Substitutions in a nanobody directed at a bacterial GxxExxY protein

A phenylalanine on a helix, next to a β-strand, marked the binding site on the target, a bacterial GxxExxY protein. The binder was a nanobody of 120 residues. All structures described here were predicted by computer, and every outcome was calculated from the modelled interface rather than measured.

Target sequence: MTYQGREYVVRRKDLLYPELSFKINGVLIEVFKQLGGGHRESYYQKGVAAGLTKEALKFEEQYYVPLKCFDSMVGKYYLDFLIDDKIVLELKRGQFVSAQVIAQTKQYLVALNLKLAIVACFTHSGVVIKRVINEY

Starting nanobody: QVQLQESGGGLVQAGGSLRLSCAASGSDIEILTMGWYRQAPGKQRELLASIEDGGTTKYADSVKDRFTISRDNAKNTVYLQINSLKPEDTAVYYCNSFIKEDWDEFGFYWGQGTQVTVSS

Structure prediction before any mutation:
Amino acid sequence: MTYQGREYVVRRKDLLYPELSFKINGVLIEVFKQLGGGHRESYYQKGVAAGLTKEALKFEEQYYVPLKCFDSMVGKYYLDFLIDDKIVLELKRGQFVSAQVIAQTKQYLVALNLKLAIVACFTHSGVVIKRVINEY
Amino acid sequence: QVQLQESGGGLVQAGGSLRLSCAASGSDIEILTMGWYRQAPGKQRELLASIEDGGTTKYADSVKDRFTISRDNAKNTVYLQINSLKPEDTAVYYCNSFIKEDWDEFGFYWGQGTQVTVSS
Repeated sequence: MTYQGREYVVRRKDLLYPELSFKINGVLIEVFKQLGGGHRESYYQKGVAAGLTKEALKFEEQYYVPLKCFDSMVGKYYLDFLIDDKIVLELKRGQFVSAQVIAQTKQYLVALNLKLAIVACFTHSGVVIKRVINEY
Repeated sequence: QVQLQESGGGLVQAGGSLRLSCAASGSDIEILTMGWYRQAPGKQRELLASIEDGGTTKYADSVKDRFTISRDNAKNTVYLQINSLKPEDTAVYYCNSFIKEDWDEFGFYWGQGTQVTVSS
């Protein structure tokens, strides 16, 4: 029986960038399958970069996000990845994707005028993947 | 946090049988999709069987006549009965769980694996 990954990755018919998202999720899962848990976040970042390269995806690492108020620079942030100029990908270690991380990620999407982020949390036994949508 | 522990592997002669076990903690297996994979030396990990949260089972064509996945919700344990074993079945066998938290969140979890060695 050929078994597709659809049952391990929930797909919604109305998902933004479904083909690109599927490739990114596949990279995240494969990184955990090869590395296992308990590594430094930077090791997962390098593994993900290698996987995105193997999928021939365009991406930027440590993508600069200026924060402005009254047209003045008041802060800055660096995203782990911007993929195909469309999807923000943020990597975390821990157990869950926190509400604070979701809220901060939404703010970055608004600042960049982007619609979708993926937050991946590498745990000791697996990976938790959360889609964050900018509804504005 | 889901954790998975496989057991029941070992050395067995061709034609023999084993029952592999996967004990889960951190979530009830009733709400999970559980699967069994194997990885032979130098090969990629391949999916063998799965059981959905509703009890529906699926099998890879290569094993569907010889392997049976089942679960015991009271023991929070998933089983793989592997019959008519061949030397080609020698591999590390892994349990996996997939959990859907909601429409936009997923978790993928793996056990440590249990070795099955089939002698001729």

Residues are numbered sequentially along each chain, not by an antibody scheme. In the starting model, the nanobody's third complementarity-determining region (CDR3) ran alongside the target strand. Binder residues Asp104, Phe106, Phe108 and the framework Trp110 formed backbone hydrogen bonds with target Arg131, Ile129, Val127 and Ser125, respectively. Trp110 also rested against the target's helical Phe32 and its neighbour Lys33. Each mutant was made from, and compared with, the parent sequence, meaning the best design up to that point.

1. With K100L, predicted affinity fell sharply. Binder Lys100, in CDR3, had made no stable contact with the target, yet the leucine mutant could not be placed reliably in the complex. The substitution traded a charge for a hydrophobic group, but the contacts did not explain the loss, and lysine was retained.

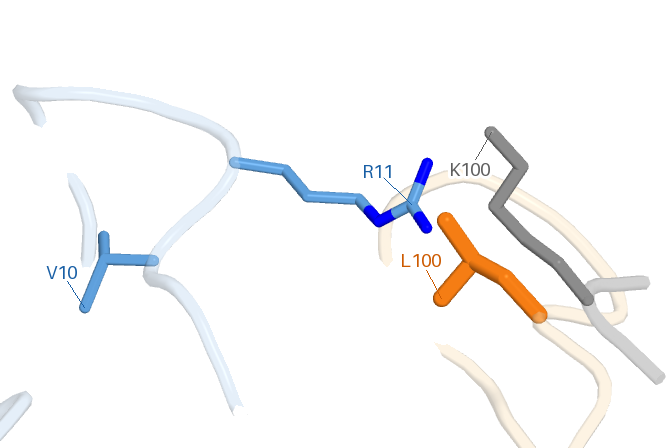
K100L is shown near target Val10 and Arg11, with the old side chain gray, the new one orange and target residues blue. These views use one predicted model apiece and draw its polar contacts as dashes; some don't hold up in repeat predictions, and the text doesn't count them.

2. G54D+K100L underperformed badly in silico. Neither binder Gly54, in CDR2, nor Lys100 had engaged the target steadily, and the mutant's binding mode was uncertain. K100L alone had already caused a large loss, so this mutant showed only that Asp54 did not rescue it.

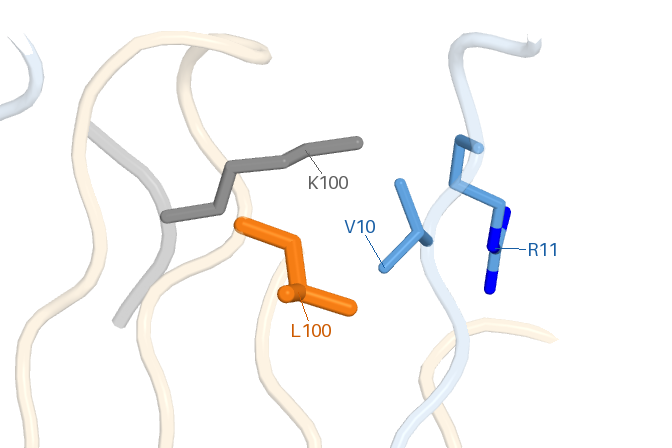
The K100L substitution appears with target Val10 and Arg11.

3. After D104S+F108Y, the modelled interface deteriorated severely, and no dependable complex emerged. Both CDR3 residues had paired with the target backbone. Binder Asp104 had also lain against target Lys130 and Arg131, and Phe108 against target Tyr8, Ile29 and Ile129. A tyrosine hydroxyl may have been costly in that largely nonpolar setting, although its effect could not be separated from that of D104S.

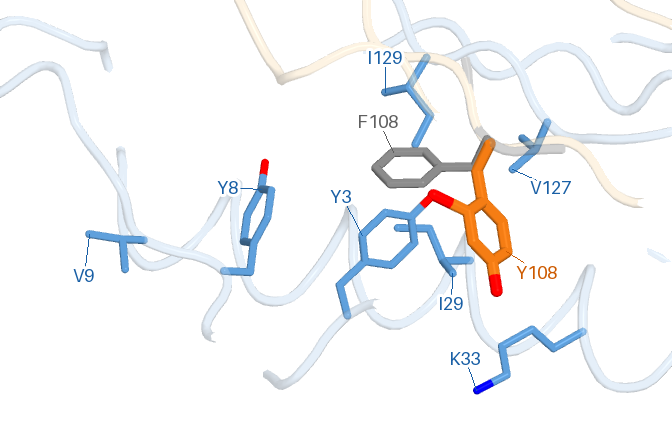
F108Y is shown among target residues including Tyr8, Ile29, Val127 and Ile129.

4. With E30I+W103D, predicted affinity rose. Binder position 30, in CDR1, had no lasting target contact before or after. In CDR3, Trp103 had leaned on target Arg12, whereas Asp103 hydrogen-bonded to it through the binder backbone. The nanobody shifted, bringing its Phe108 against target Phe32 and Lys33 and breaking the bond between its Val2 and target Ser125. An acidic residue plausibly suited the neighbourhood of an arginine, but neither substitution was tested alone. Both entered the parent sequence.

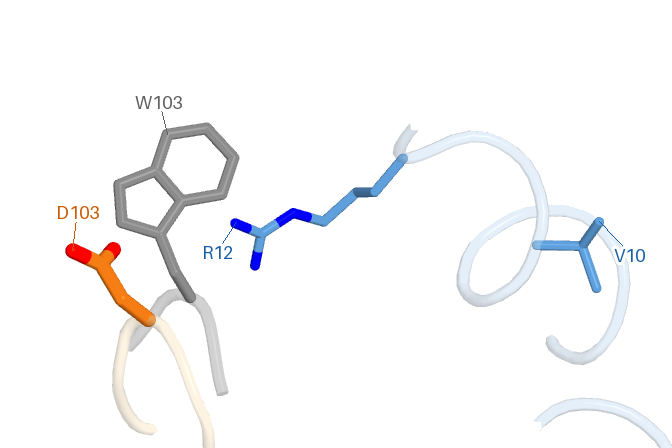
W103D is shown beside target Val10 and Arg12.

5. Computed binding went down with L32S+F98D. In the new parent sequence, CDR1 Leu32 touched target Tyr8, and CDR3 Phe98 met target Gly5 and Ile29. Neither polar replacement kept those contacts. As the binder moved, its Glu105 gained a salt bridge to target Lys130, while its Asp104 lost packing against target Arg131. The added charge pair apparently could not make up for the lost hydrophobic contact.

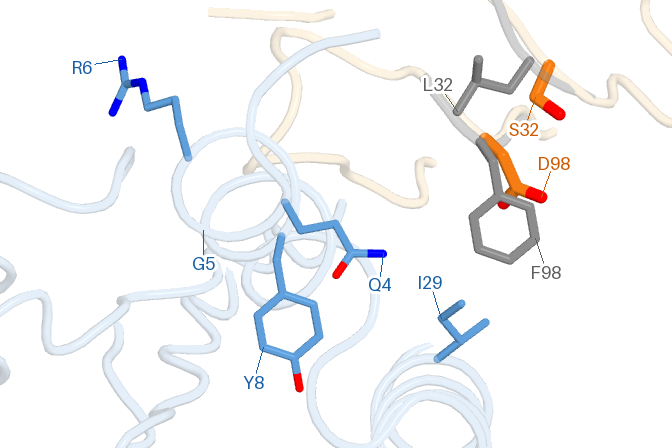
F98D and L32S appear with target residues including Gly5, Tyr8 and Ile29.

6. G35S+G107D sent predicted affinity steeply down and left the nanobody's placement unresolved. Binder Gly35, in CDR1, had no regular target partner, while Gly107, in CDR3, only grazed target Val127 and Val128. A charged side chain beside those valines might have disturbed the strand pairing, though Ser35 could also have contributed.

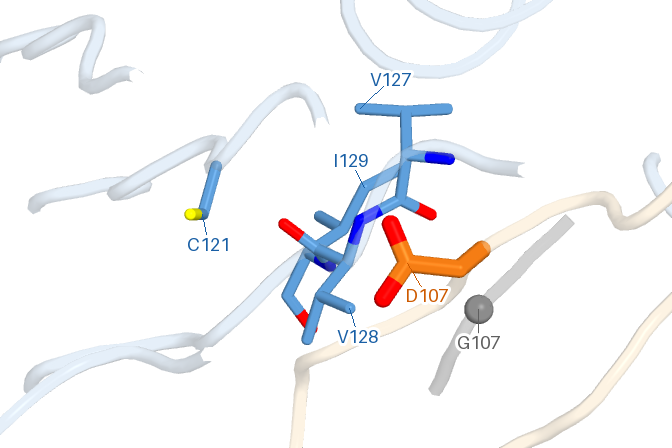
G107D, laid onto the parent's pose, is shown with target Cys121, Val127, Val128 and Ile129.

7. L32V+Y109F left computed binding essentially unchanged. The shorter binder Val32 no longer reached target Tyr8, but Phe109, in CDR3, kept the tyrosine's contact with target Gly126 and added target Val128. The binder shifted, and its Glu105 formed a salt bridge with target Lys130. Gains and losses may have cancelled, and the hydroxyl at position 109 seemed dispensable. Neither substitution was carried forward.

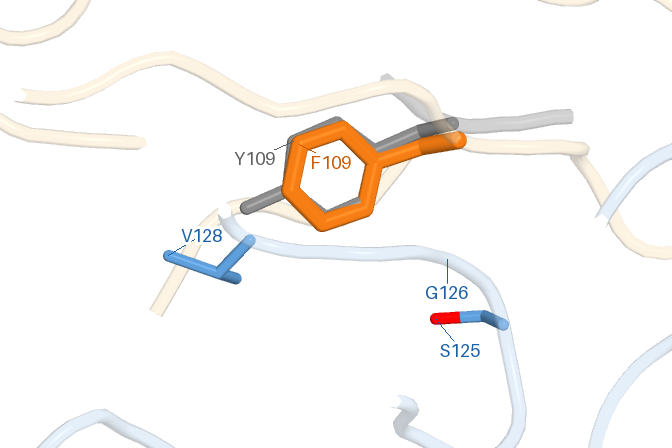
Y109F is shown next to target Ser125, Gly126 and Val128.

8. The mutant L32I+G107T underperformed the parent sequence in silico. Binder Ile32 preserved the contact with target Tyr8, and Thr107 pressed against target Val128, which glycine had only brushed. In the shifted complex, binder Phe98 reached target Ile129, but binder Tyr109 left target Gly126. Fuller packing at position 107 thus came with no overall benefit, perhaps because a side chain there displaced its neighbours.

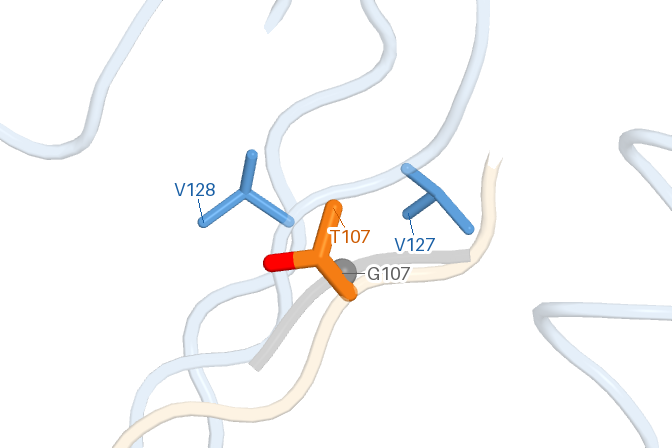
G107T appears alongside target Val127 and Val128.

9. With L32I+Y109V, computed binding went down markedly. The parent's Leu32 and Tyr109 had touched target Tyr8 and Gly126, respectively, but the mutant gave no trustworthy arrangement to compare. Since Ile32 had kept its contact in the preceding mutant, Val109 was the likelier cause. A short, branched side chain may be a poor replacement for a flat ring lying over a glycine.

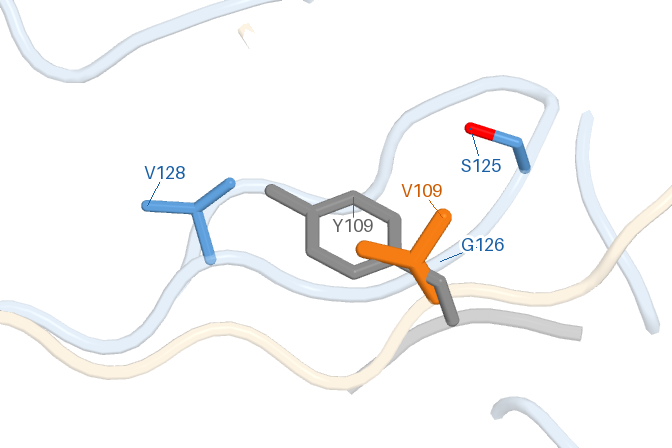
Y109V is shown with target Ser125, Gly126 and Val128.

10. F98Q+G107V made the modelled interface deteriorate greatly, and its geometry became uncertain. Glutamine put a polar amide where binder Phe98 had met target Gly5 and Ile29, while valine added bulk where binder Gly107 had skimmed target Val127 and Val128. Either could have been responsible, as earlier mutants involving each position had also lost ground.

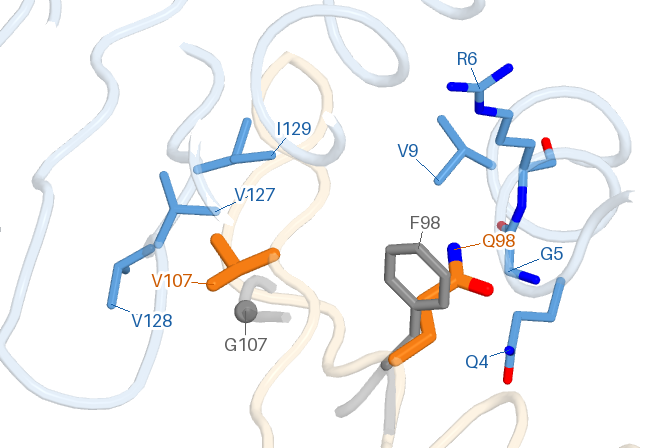
F98Q and G107V, laid onto the parent's pose, appear with target residues including Gly5, Val127 and Val128.

11. Predicted affinity fell heavily with D104Q+F108G, for which no convincing complex was found. Binder Asp104 had adjoined target Lys130 and Arg131, and Phe108 had covered target Ile29, Phe32 and Lys33. Glycine removed the ring and probably loosened the backbone paired with target Val127, while glutamine removed a charge near basic residues. Positions 104 and 108 had again changed together, so their contributions remained entangled.

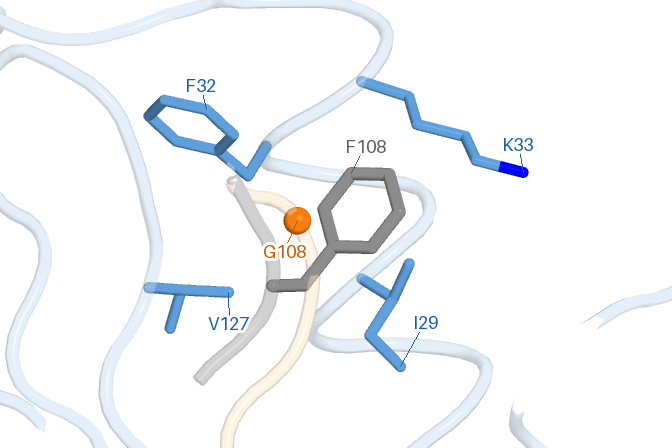
F108G, laid onto the parent's pose, is shown with target Ile29, Phe32, Lys33 and Val127.

12. F106V+Y109S underperformed by a wide margin in silico. Binder Phe106, in CDR3, had touched target Val9 and paired with the backbone of target Ile129, while Tyr109 had rested on target Gly126. With both rings gone, the nanobody could not be positioned with confidence. The result fitted a need for a ring at position 109, but left the effect of Val106 open.

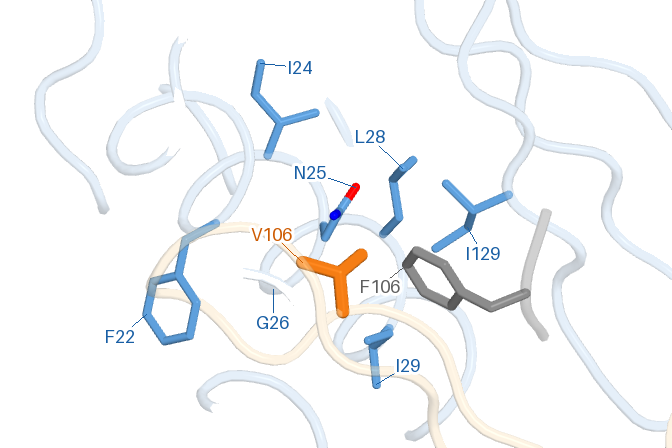
F106V, laid onto the parent's pose, appears among target residues including Asn25, Ile29 and Ile129.

13. With E105T, the modelled interface improved greatly. Binder Glu105, in CDR3, had lain against target Val128 and Lys130, whereas threonine formed a hydrogen bond to that lysine. Binder Asp104 lost its packing against target Arg131. Threonine is β-branched and favors extended backbones, so it may have steadied the paired strand while offering a hydroxyl to the lysine. Thr105 joined the parent sequence.

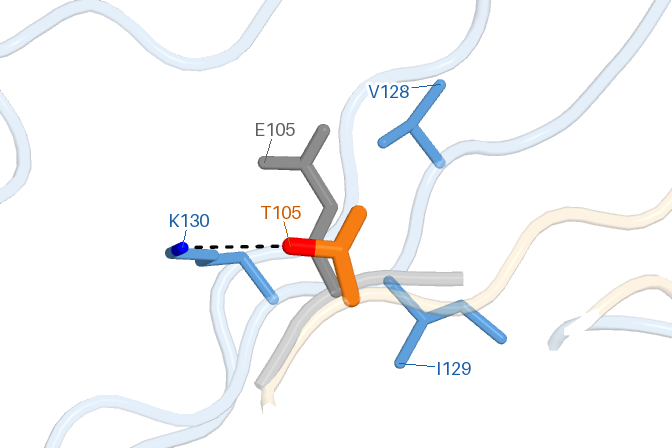
E105T is shown beside target Val128, Ile129 and Lys130.

14. T105S brought a large fall in predicted affinity. Serine still touched target Lys130 but lost the hydrogen bond. Elsewhere, binder Asp102 gained a salt bridge to that lysine, Phe106 moved from target Tyr8 to target Asn25 and Ile129, and binder Trp110 lost packing against target Lys33. A hydroxyl alone was evidently insufficient, suggesting that threonine's methyl group helped to orient the side chain or the backbone. Threonine stayed.

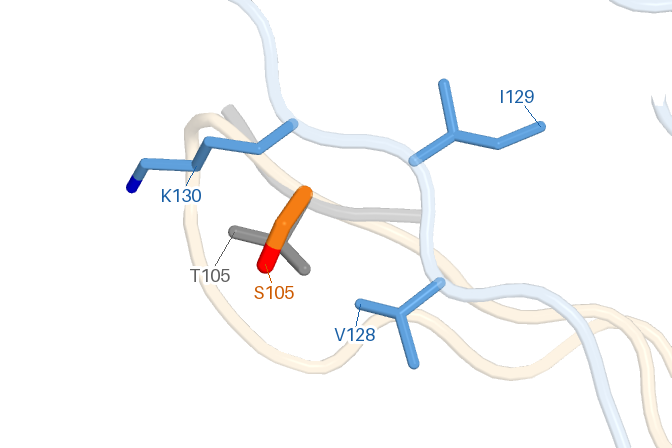
T105S is shown beside target Val128, Ile129 and Lys130.

15. Computed binding went up with F98L+F106I. Binder Leu98 maintained the contact that phenylalanine had made with target Ile29. Ile106 kept the backbone bond to target Ile129, but nestled against target Asn25 and Ile129 instead of Tyr8. The binder shifted, and its Asp104 lost contact with target Lys130. Smaller aliphatic groups may have fitted well between helix and strand, although the gain could be assigned only to the pair. Both were adopted into the parent sequence.

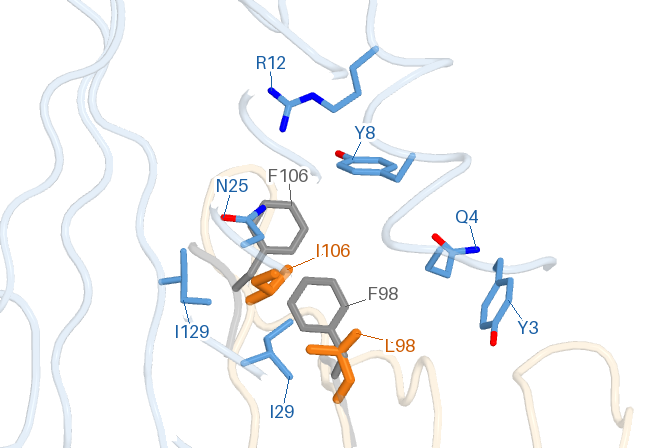
F106I and F98L appear with target residues including Tyr8, Asn25, Ile29 and Ile129.

16. With G54S+K100R, predicted affinity stayed about level. The nanobody moved, but neither of these binder positions held a target contact before or after. Arginine was tolerated where leucine, in an earlier background, had not been, which hinted at an indirect role for a positive or polar side chain at position 100. The parent sequence was kept.

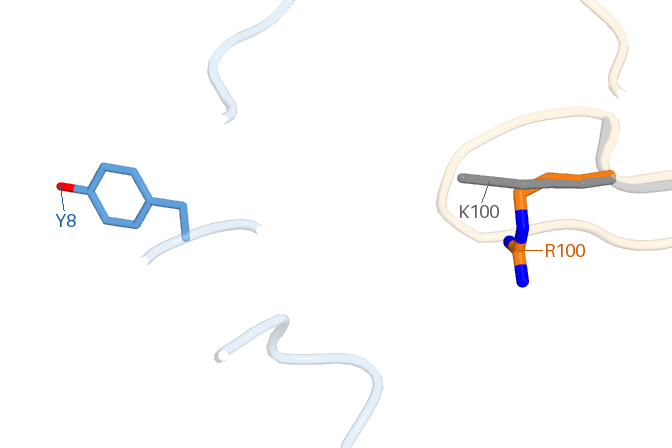
K100R is shown with target Tyr8.

The best design was mutant 15, which carried E30I+F98L+W103D+E105T+F106I. It far outperformed the starting nanobody in silico, and its interface was predicted with confidence.

Final sequence: QVQLQESGGGLVQAGGSLRLSCAASGSDIIILTMGWYRQAPGKQRELLASIEDGGTTKYADSVKDRFTISRDNAKNTVYLQINSLKPEDTAVYYCNSLIKEDDDTIGFYWGQGTQVTVSS

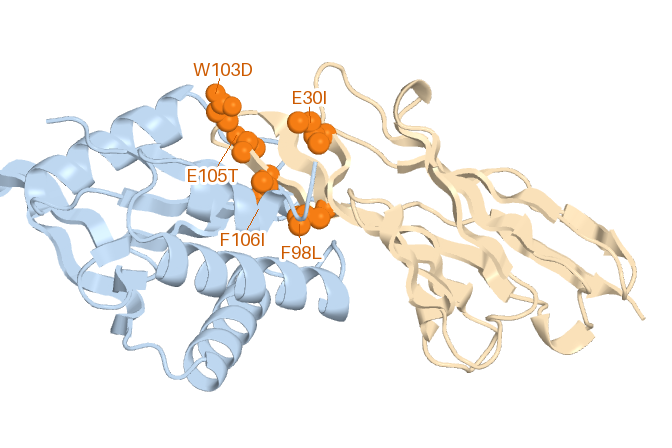
The whole final complex is shown with the target pale blue, the binder pale orange and the side chains that differ from the start as orange spheres.

For this target, the predictions favored a CDR3 that paired with the strand from Ser125 to Arg131, using the backbone of binder positions 104, 106 and 108 and the adjoining framework position 110. Hydrophobic binder side chains covered the neighbouring surface: Leu98 met target Ile29, Ile106 met target Asn25 and Ile129, and Phe108 and Trp110 shared target Phe32 and Lys33. Binder framework residues Gln1 and Tyr37 added hydrogen bonds to target Thr123 and Lys33, respectively.

The clearest preference was for threonine at binder position 105, hydrogen-bonded to target Lys130, where both glutamate and serine fared far worse. Aspartates at 103 and 104 appeared to suit target Arg12, with Asp104 forming a salt bridge to it. The models also favored glycine at 107, an aromatic ring at 109 and a basic residue at 100. They argued directly against leucine at 100 and, less certainly because the evidence came from double mutants, against polar residues at 98, side chains at 107, tyrosine or glycine at 108, and small residues at 109.